Scientist: Which surface of the target, a bacterial transglutaminase-like domain-containing protein, does this nanobody cover?

Target sequence: MKMRGKCVFNYQVNNPTPVSMMLRPRRQGGQAIYKENFDIDPSVHFSEFIDSYGNSCQRATLPMGQVTITAEVEADVVETPQLPNPLPGFVNIEELPDDIMLYILPSRYCQSDLSQIYNLASQIVGNAAPGYQQVEAIRSWVHQNVNYQYGVTNSTTTALDLVNNRTGVCRDFTHLVIALCRSLNIPARMTVGYIDKLEVMDLHAWVEAYLGDQWYTFDSVQENTHGYRIEIGHGRDAADVAMVTQFGNMQLQNMTVETQLLEAENA

Starting binder sequence: EVQLVESGGGLVQPGGSLTLSCAASGFTFTTKLMAWYRQAPGKKRELVAYILLSGRTYYMKSVKGRFTISRDNAKNSVYLQMNSLRAEDTAVYYCAADFSVEFEPYWGQGTLVTVSS

Modelled complex:
């Protein structure tokens, strides 16, 4: 399936402002990027680098005044989930690849080392078979027990806060699933990007869990994980996947996100 | 610069009505969500109501049926009609604008509503 994602940011920049951005999608995974546009208007020099997670990052100093940043991508993507048969199992810690080990450790928003998180995870998974079924039990429990509601959480909200308050948005849902998975030694990471359908279109966040020898997608915002996705990037939690980090005085005046499934007949 | 300016607060008797207004400037009023919050002395700020760009609304339980949120995109304004006011509605009311779940909302300075018996 061919899918297009586009986001546009309109800023009022009050002083020349250094920024770090993660707006260009990763080129690896189950997606093949065949078209991409990244533009800053008025035109400024920007540099690019690959971060420790393999995310494509951009740096610039934005000029004073009105600045528009546009990121657009078209990629070949597969629908999620593809139910594996047999379902992938838990991976013993001694068998984990070196670069996956960090995804079982606690992180800023995912307090997976607290007994409260472990006890809740143990209750949720019960007698589920180790691996895929445990993660699916966690995903489903979070979907059923946390209310999706705008305006009640913020950039400091953690997985423990979500256990107590039971309300939030996609970032909060994702953090709680990750914390619960990691407390059971299941590697889990935060993934951000485009999804083909949301009630109110925005950038989206979901979980990937390492099971068997692959990463599998779990989205606790949905009743059942489904849809077409373009990954922009991933990391341990929201601290690693900020789309725009500003080091100065500028204000977002508008943001739009668009996604479109494209017909396979076009060239 | 982005600005949200609330007005319409004041002193009102229980059972009375007020209309709060929030004038927005320095951004395009096609924001995904506009909201009213309130903070009573010694309490945490709480969400009162929001309105999406689509016109869909949310109200906290204690104000549903008494308060109505609306927006006028041509005037860059959002309103809160407050009817059947009660002493527990006494608070500073804040207007907020939210473009994405990935960004912090912008806040106004607040307007005081006092409901005194």
């Amino acid at each position: 399936m061919k899918m297009r994602g586009k986001c546009v940011f309109n800023y009022q920049v009050n002083n020349p402002t250094p920024v770090s951005m993660m707006l260009r999608p990763r080129r690896q995974g189950g997606q093949a990027i065949y078209k991409e546009n990244f533009d800053i208007d008025p035109s400024v020099h920007f540099s690019e680098f690959i971060d420790s997670y393999g995310n494509s990052c951009q740096r610039a100093t934005l000029p004073m005044g009105q600045v528009t940043i546009t990121a657009e991508v078209e990629a070949d993507v597969v629908e999620t989930p593809q139910l594996p048969n047999p379902l992938p199992g838990f991976v013993n810690i001694e068998e984990l690849p070196d670069d996956i080990m960090l995804y079982i450790l606690p992180s800023r928003y995912c307090q997976s080392d607290l007994s409260q998180i472990y006890n809740l995870a143990s209750q949720i998974v019960g007698n589920a078979a180790p691996g895929y079924q445990q993660v699916e039990a966690i995903r489903s429990w979070v979907h059923q027990n946390v209310n999706y509601q705008y305006g009640v959480t913020n950039s400091t909200t953690t997985a423990l806060d979500l256990v107590n308050n039971r309300t939030g948005v996609c970032r909060d849902f994702t953090h709680l699933v990750i914390a619960l998975c990691r407390s059971l030694n299941i590697p889990a990471r935060m993934t951000v990007g485009y999804i083909d359908k949301l009630e109110v279109m925005d950038l989206h966040a979901w979980v990937e869990a390492y099971l068997g020898d692959q990463w599998y997608t779990f989205d606790s915002v949905q009743e059942n994980t489904h849809g077409y996705r373009i990954e922009i990037g991933h990391g341990r939690d929201a601290a690693d996947v900020a789309m725009v980090t500003q080091f100065g005085n500028m204000q977002l005046q508008n943001m739009t996100v668009e996604t479109q499934l494209l017909e396979a007949e076009n060239a | 610069e982005v600005q949200l300016v609330e007005s319409g607060g004041g002193l009102v008797q229980p059972g009375g009505s007020l209309t709060l207004s929030c004038a927005a400037s320095g951004f395009t009023f096609t924001t995904k969500l506009m909201a009213w919050y309130r903070q009573a002395p010694g309490k945490k700020r709480e969400l009162v109501a929001y309105i999406l760009l689509s016109g869909r609304t949310y109200y906290m339980k204690s104000v549903k049926g008494r308060f109505t949120i609306s927006r006028d995109n041509a005037k860059n304004s959002v309103y809160l009609q407050m009817n059947s006011l009660r002493a527990e509605d006494t608070a500073v009311y804040y207007c907020a604008a939210d473009f994405s779940v990935e960004f912090e909302p912008y806040w106004g300075q607040g307007t005081l509503v006092t409901v005194s018996s």

Colleague: It covers the target's loops at Q149 to S155 and E199 to L203, and the strand from Q251 to M255. Numbering is sequential along each chain, not an antibody scheme. All structures and binding changes here are computed predictions, not experimental observations. Each design is compared with the parent, the best design so far.

Scientist: What does E104P do in the binder's CDR3?

Colleague: Predicted affinity falls sharply, so E104 stays. The glutamate hydrogen-bonds to both the side chain and backbone of target S155. Proline cannot reproduce those bonds and may distort the loop, though this design has no reliable pose to inspect.

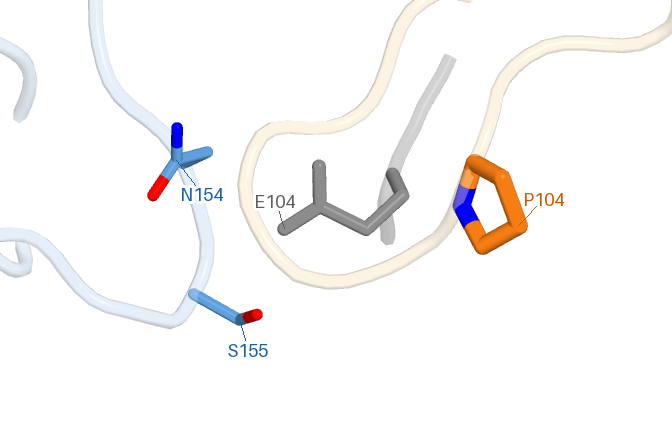
E104P near target N154 and S155, with the old side chain gray, the new one orange and target residues blue. The close-ups each come from a single predicted structure, whose polar contacts are dashed; the description keeps to bonds found in a majority of the models.

Scientist: And E104A at the same position?

Colleague: It also underperforms badly in silico and is dropped, again without a trustworthy pose. Alanine lacks proline's backbone constraint, so the simplest inference covering both is that the starting design depends on glutamate's bonds to target S155.

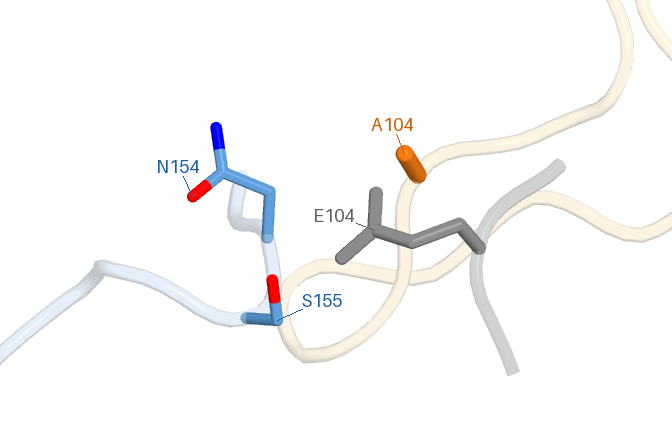
E104A laid onto the parent's pose, near target N154 and S155.

Scientist: What about E102F, also in CDR3?

Colleague: Predicted affinity rises greatly, and this design becomes the parent. Glutamate only grazes target L203, whereas phenylalanine nestles against C170, L203, H204, A205 and M243. That largely nonpolar pocket probably suits an aromatic ring better than a charge that is costly to bury. Elsewhere, binder Y50 gains a hydrogen bond to target Q149, while binder G26, F27 and T30 lose contacts with target Q253 and N254.

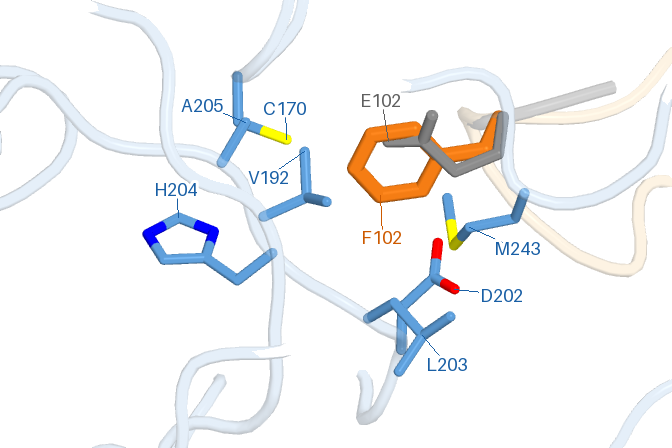
E102F among target C170, L203, H204, A205 and M243.

Scientist: How does R56K in CDR2 fare?

Colleague: It is predicted to be harmless, with no advantage, so the parent stands. Either positive side chain forms a salt bridge with target E199. Binder E104 regains a hydrogen bond to target S155, and binder K32 loses its salt bridge to target D202.

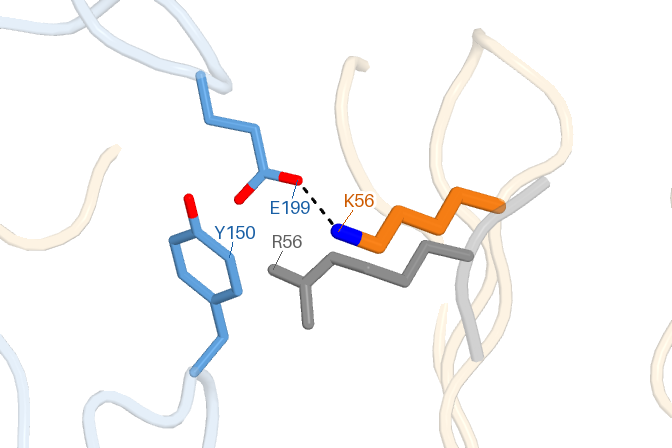
R56K beside target Y150 and E199.

Scientist: Back in CDR3, what happens with F102N?

Colleague: The calculation strongly disfavors it, and F102 is retained. The pose is too uncertain to assign new contacts. Small, polar asparagine presumably cannot replace the ring's packing around target L203 and M243, which fits glutamate's poorer showing here too.

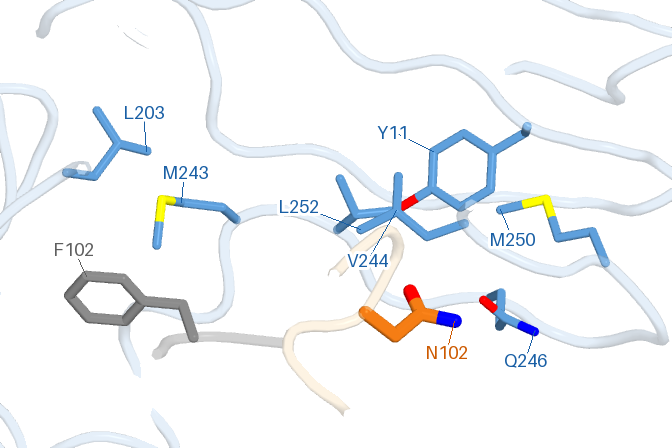
F102N laid onto the parent's pose, with target residues including L203, M243, V244 and L252.

Scientist: What does D98I do near the start of CDR3?

Colleague: It outperforms the parent in silico and is carried forward. Aspartate has no lasting target contact and isoleucine merely brushes target G151, so direct contacts explain little. Removing a charge beside the interface may help, or the loops may settle differently. Binder K32 trades target V200 and D202 for a hydrogen bond to the M255 backbone, and binder L52 now meets target E199.

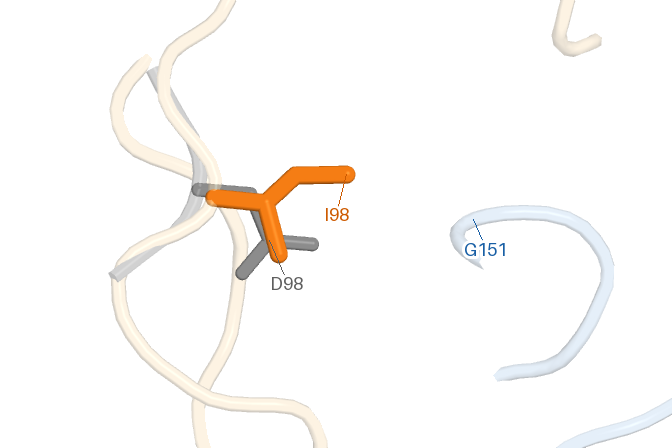
D98I beside target G151.

Scientist: And Y106W, at the other end of that loop?

Colleague: Predicted affinity holds about level, and Y106 stays. Tyrosine rests against target Q251, while tryptophan extends across Q251, L252 and Q253. Covering more of this strand apparently adds little.

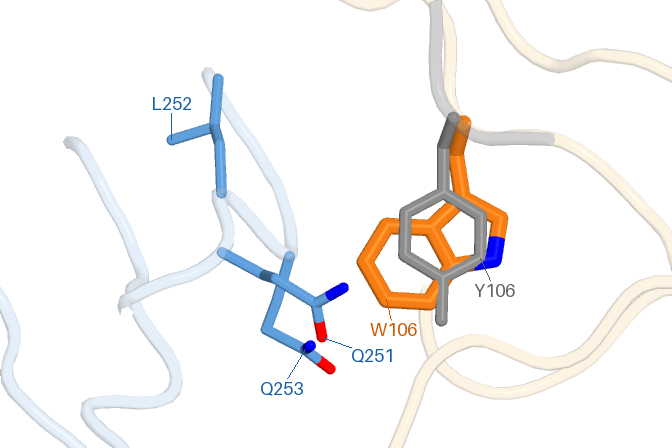
Y106W along target Q251, L252 and Q253.

Scientist: What about L33V in CDR1?

Colleague: This substitution is predicted to be helpful and joins E102F and D98I in the parent. Leucine contacts target Y150, and valine touches both Y150 and V200. Binder F27 and T28 also pick up contacts with target N254, as does binder F99 with target L252. The shorter nonpolar side chain may let the surfaces seat more closely.

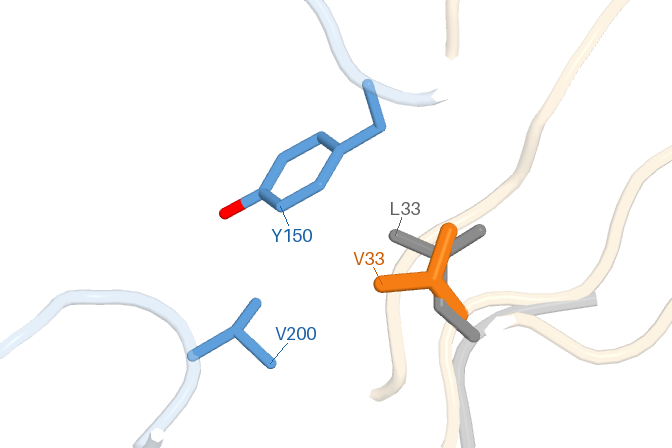
L33V with target Y150 and V200.

Scientist: How does S100Y in CDR3 compare?

Colleague: It is predicted to be very harmful, so serine remains. Serine hydrogen-bonds to target D202 and lies against M255. Tyrosine touches D202, L203 and M255 but loses that bond. New contacts appear elsewhere, yet binder F27, F99 and F102 lose their packing with target N254, L252 and M243, respectively. The large ring probably displaces its neighbors as well as sacrificing a well-placed hydroxyl.

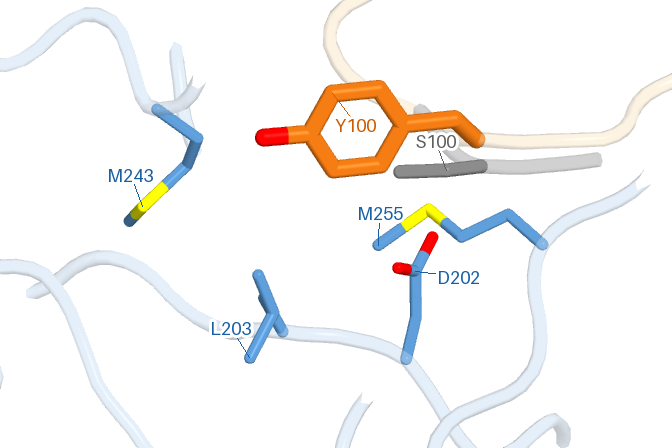
S100Y among target D202, L203, M243 and M255.

Scientist: What follows from Y50G in CDR2?

Colleague: The calculation has no real preference, and the parent keeps Y50. Tyrosine hydrogen-bonds to target Q149 and leans on Q149 and Y150, all of which glycine gives up. However, binder Y58 and I98 now lie against target Y150, and Y58 bonds to its backbone, which may compensate.

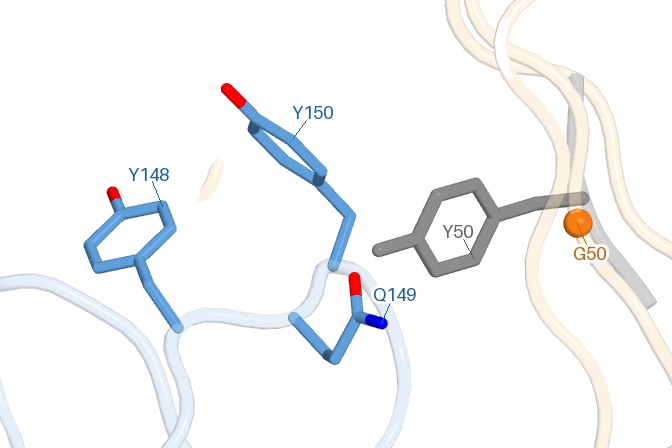
Y50G near target Y148, Q149 and Y150.

Scientist: And Y106S in CDR3?

Colleague: It performs much like the parent in silico and is not adopted. Serine loses tyrosine's contact with target Q251 and makes no stable replacement. Since both larger and smaller residues are tolerated, this side chain seems to contribute little.

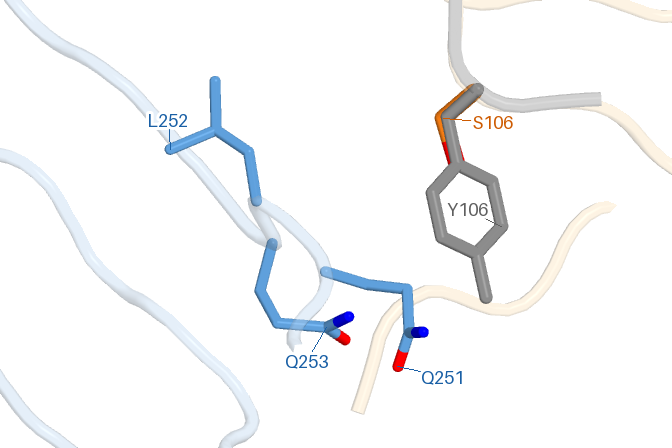
Y106S beside target Q251, L252 and Q253.

Scientist: What does L53P do in CDR2?

Colleague: Predicted affinity hardly moves, so L53 stays. Leucine has no persistent contact with the target, while proline meets target V200. The loop appears to accommodate the rigid residue without profiting from the added contact.

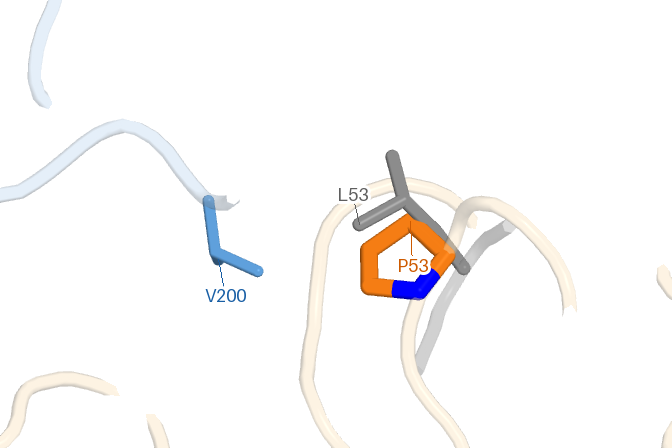
L53P near target V200.

Scientist: How about F99M in CDR3?

Colleague: It is neither favored nor disfavored by the calculation, and the parent is unchanged. Phenylalanine spans target L252, Q253 and N254, while the flexible methionine keeps only Q253. The contacts do not explain why that loss is tolerated.

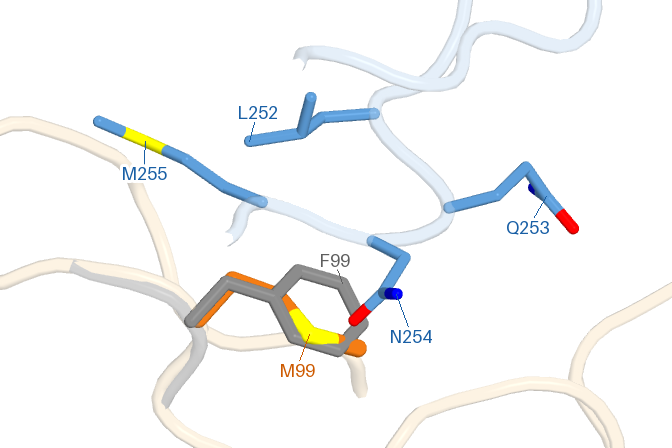
F99M along target L252, Q253, N254 and M255.

Scientist: What happens with R56S in CDR2?

Colleague: The design roughly ties with the parent in silico, so arginine is kept. The salt bridge to target E199 disappears, leaving serine with only a glancing contact. Together with the lysine result, this suggests the charge pair is dispensable, perhaps because water competes for both partners.

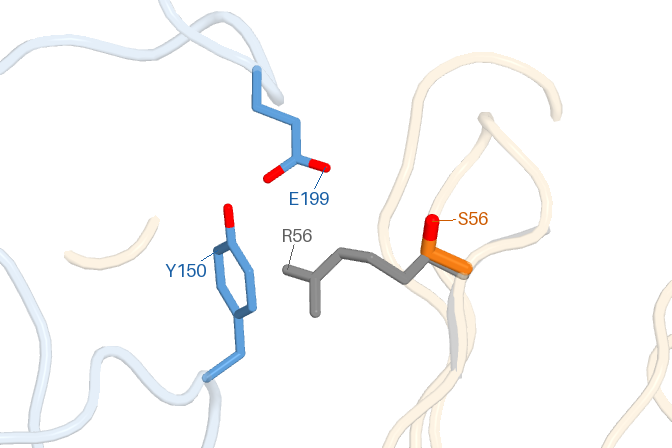
R56S near target Y150 and E199.

Scientist: And L52I in the same loop?

Colleague: That substitution is predicted to be neutral and is not carried forward. Both isomers sit against target Y150, E199 and V200, so this patch seems indifferent to where the side chain branches.

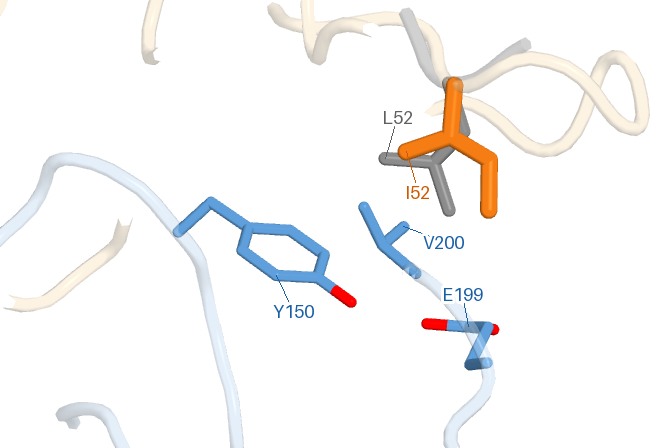
L52I among target Y150, E199 and V200.

Scientist: Which design ranks best overall?

Colleague: The one carrying L33V/D98I/E102F. It far outperforms the starting design in silico, and its interface is modelled with confidence.

Its sequence: EVQLVESGGGLVQPGGSLTLSCAASGFTFTTKVMAWYRQAPGKKRELVAYILLSGRTYYMKSVKGRFTISRDNAKNSVYLQMNSLRAEDTAVYYCAAIFSVFFEPYWGQGTLVTVSS

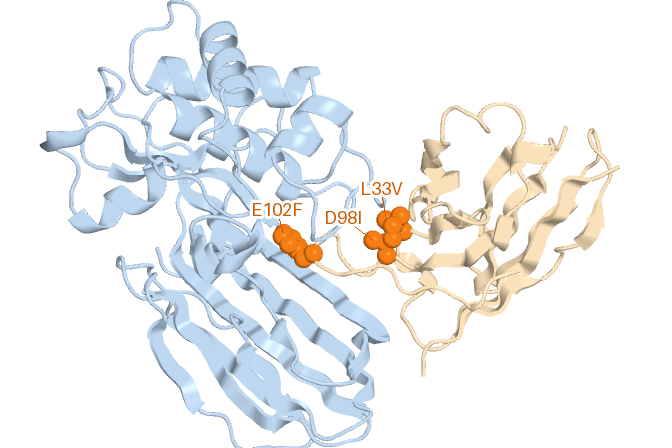
The whole final complex, with the target pale blue, the binder pale orange and the L33V/D98I/E102F side chains as orange spheres.

Scientist: So what does this target want from a binder?

Colleague: The predictions put the most weight on CDR3. They favor a large nonpolar ring at binder position 102, in the target pocket around C170, L203 and M243, and a small hydrogen-bonding serine at binder 100, facing target D202. Binder V101 and F103 add packing alongside, though no substitution tests them. Glutamate is strongly preferred at binder 104 in the starting design, although its bonds to target S155 are not a steady feature of the best one. Compact valine at binder 33 and uncharged isoleucine at 98 are also favored.

Binder positions 50, 52, 53, 56, 99 and 106 tolerate the substitutions tried singly, without predicted gain. The calculations argue against glutamate or asparagine at 102, a bulky ring at 100, and alanine or proline at 104.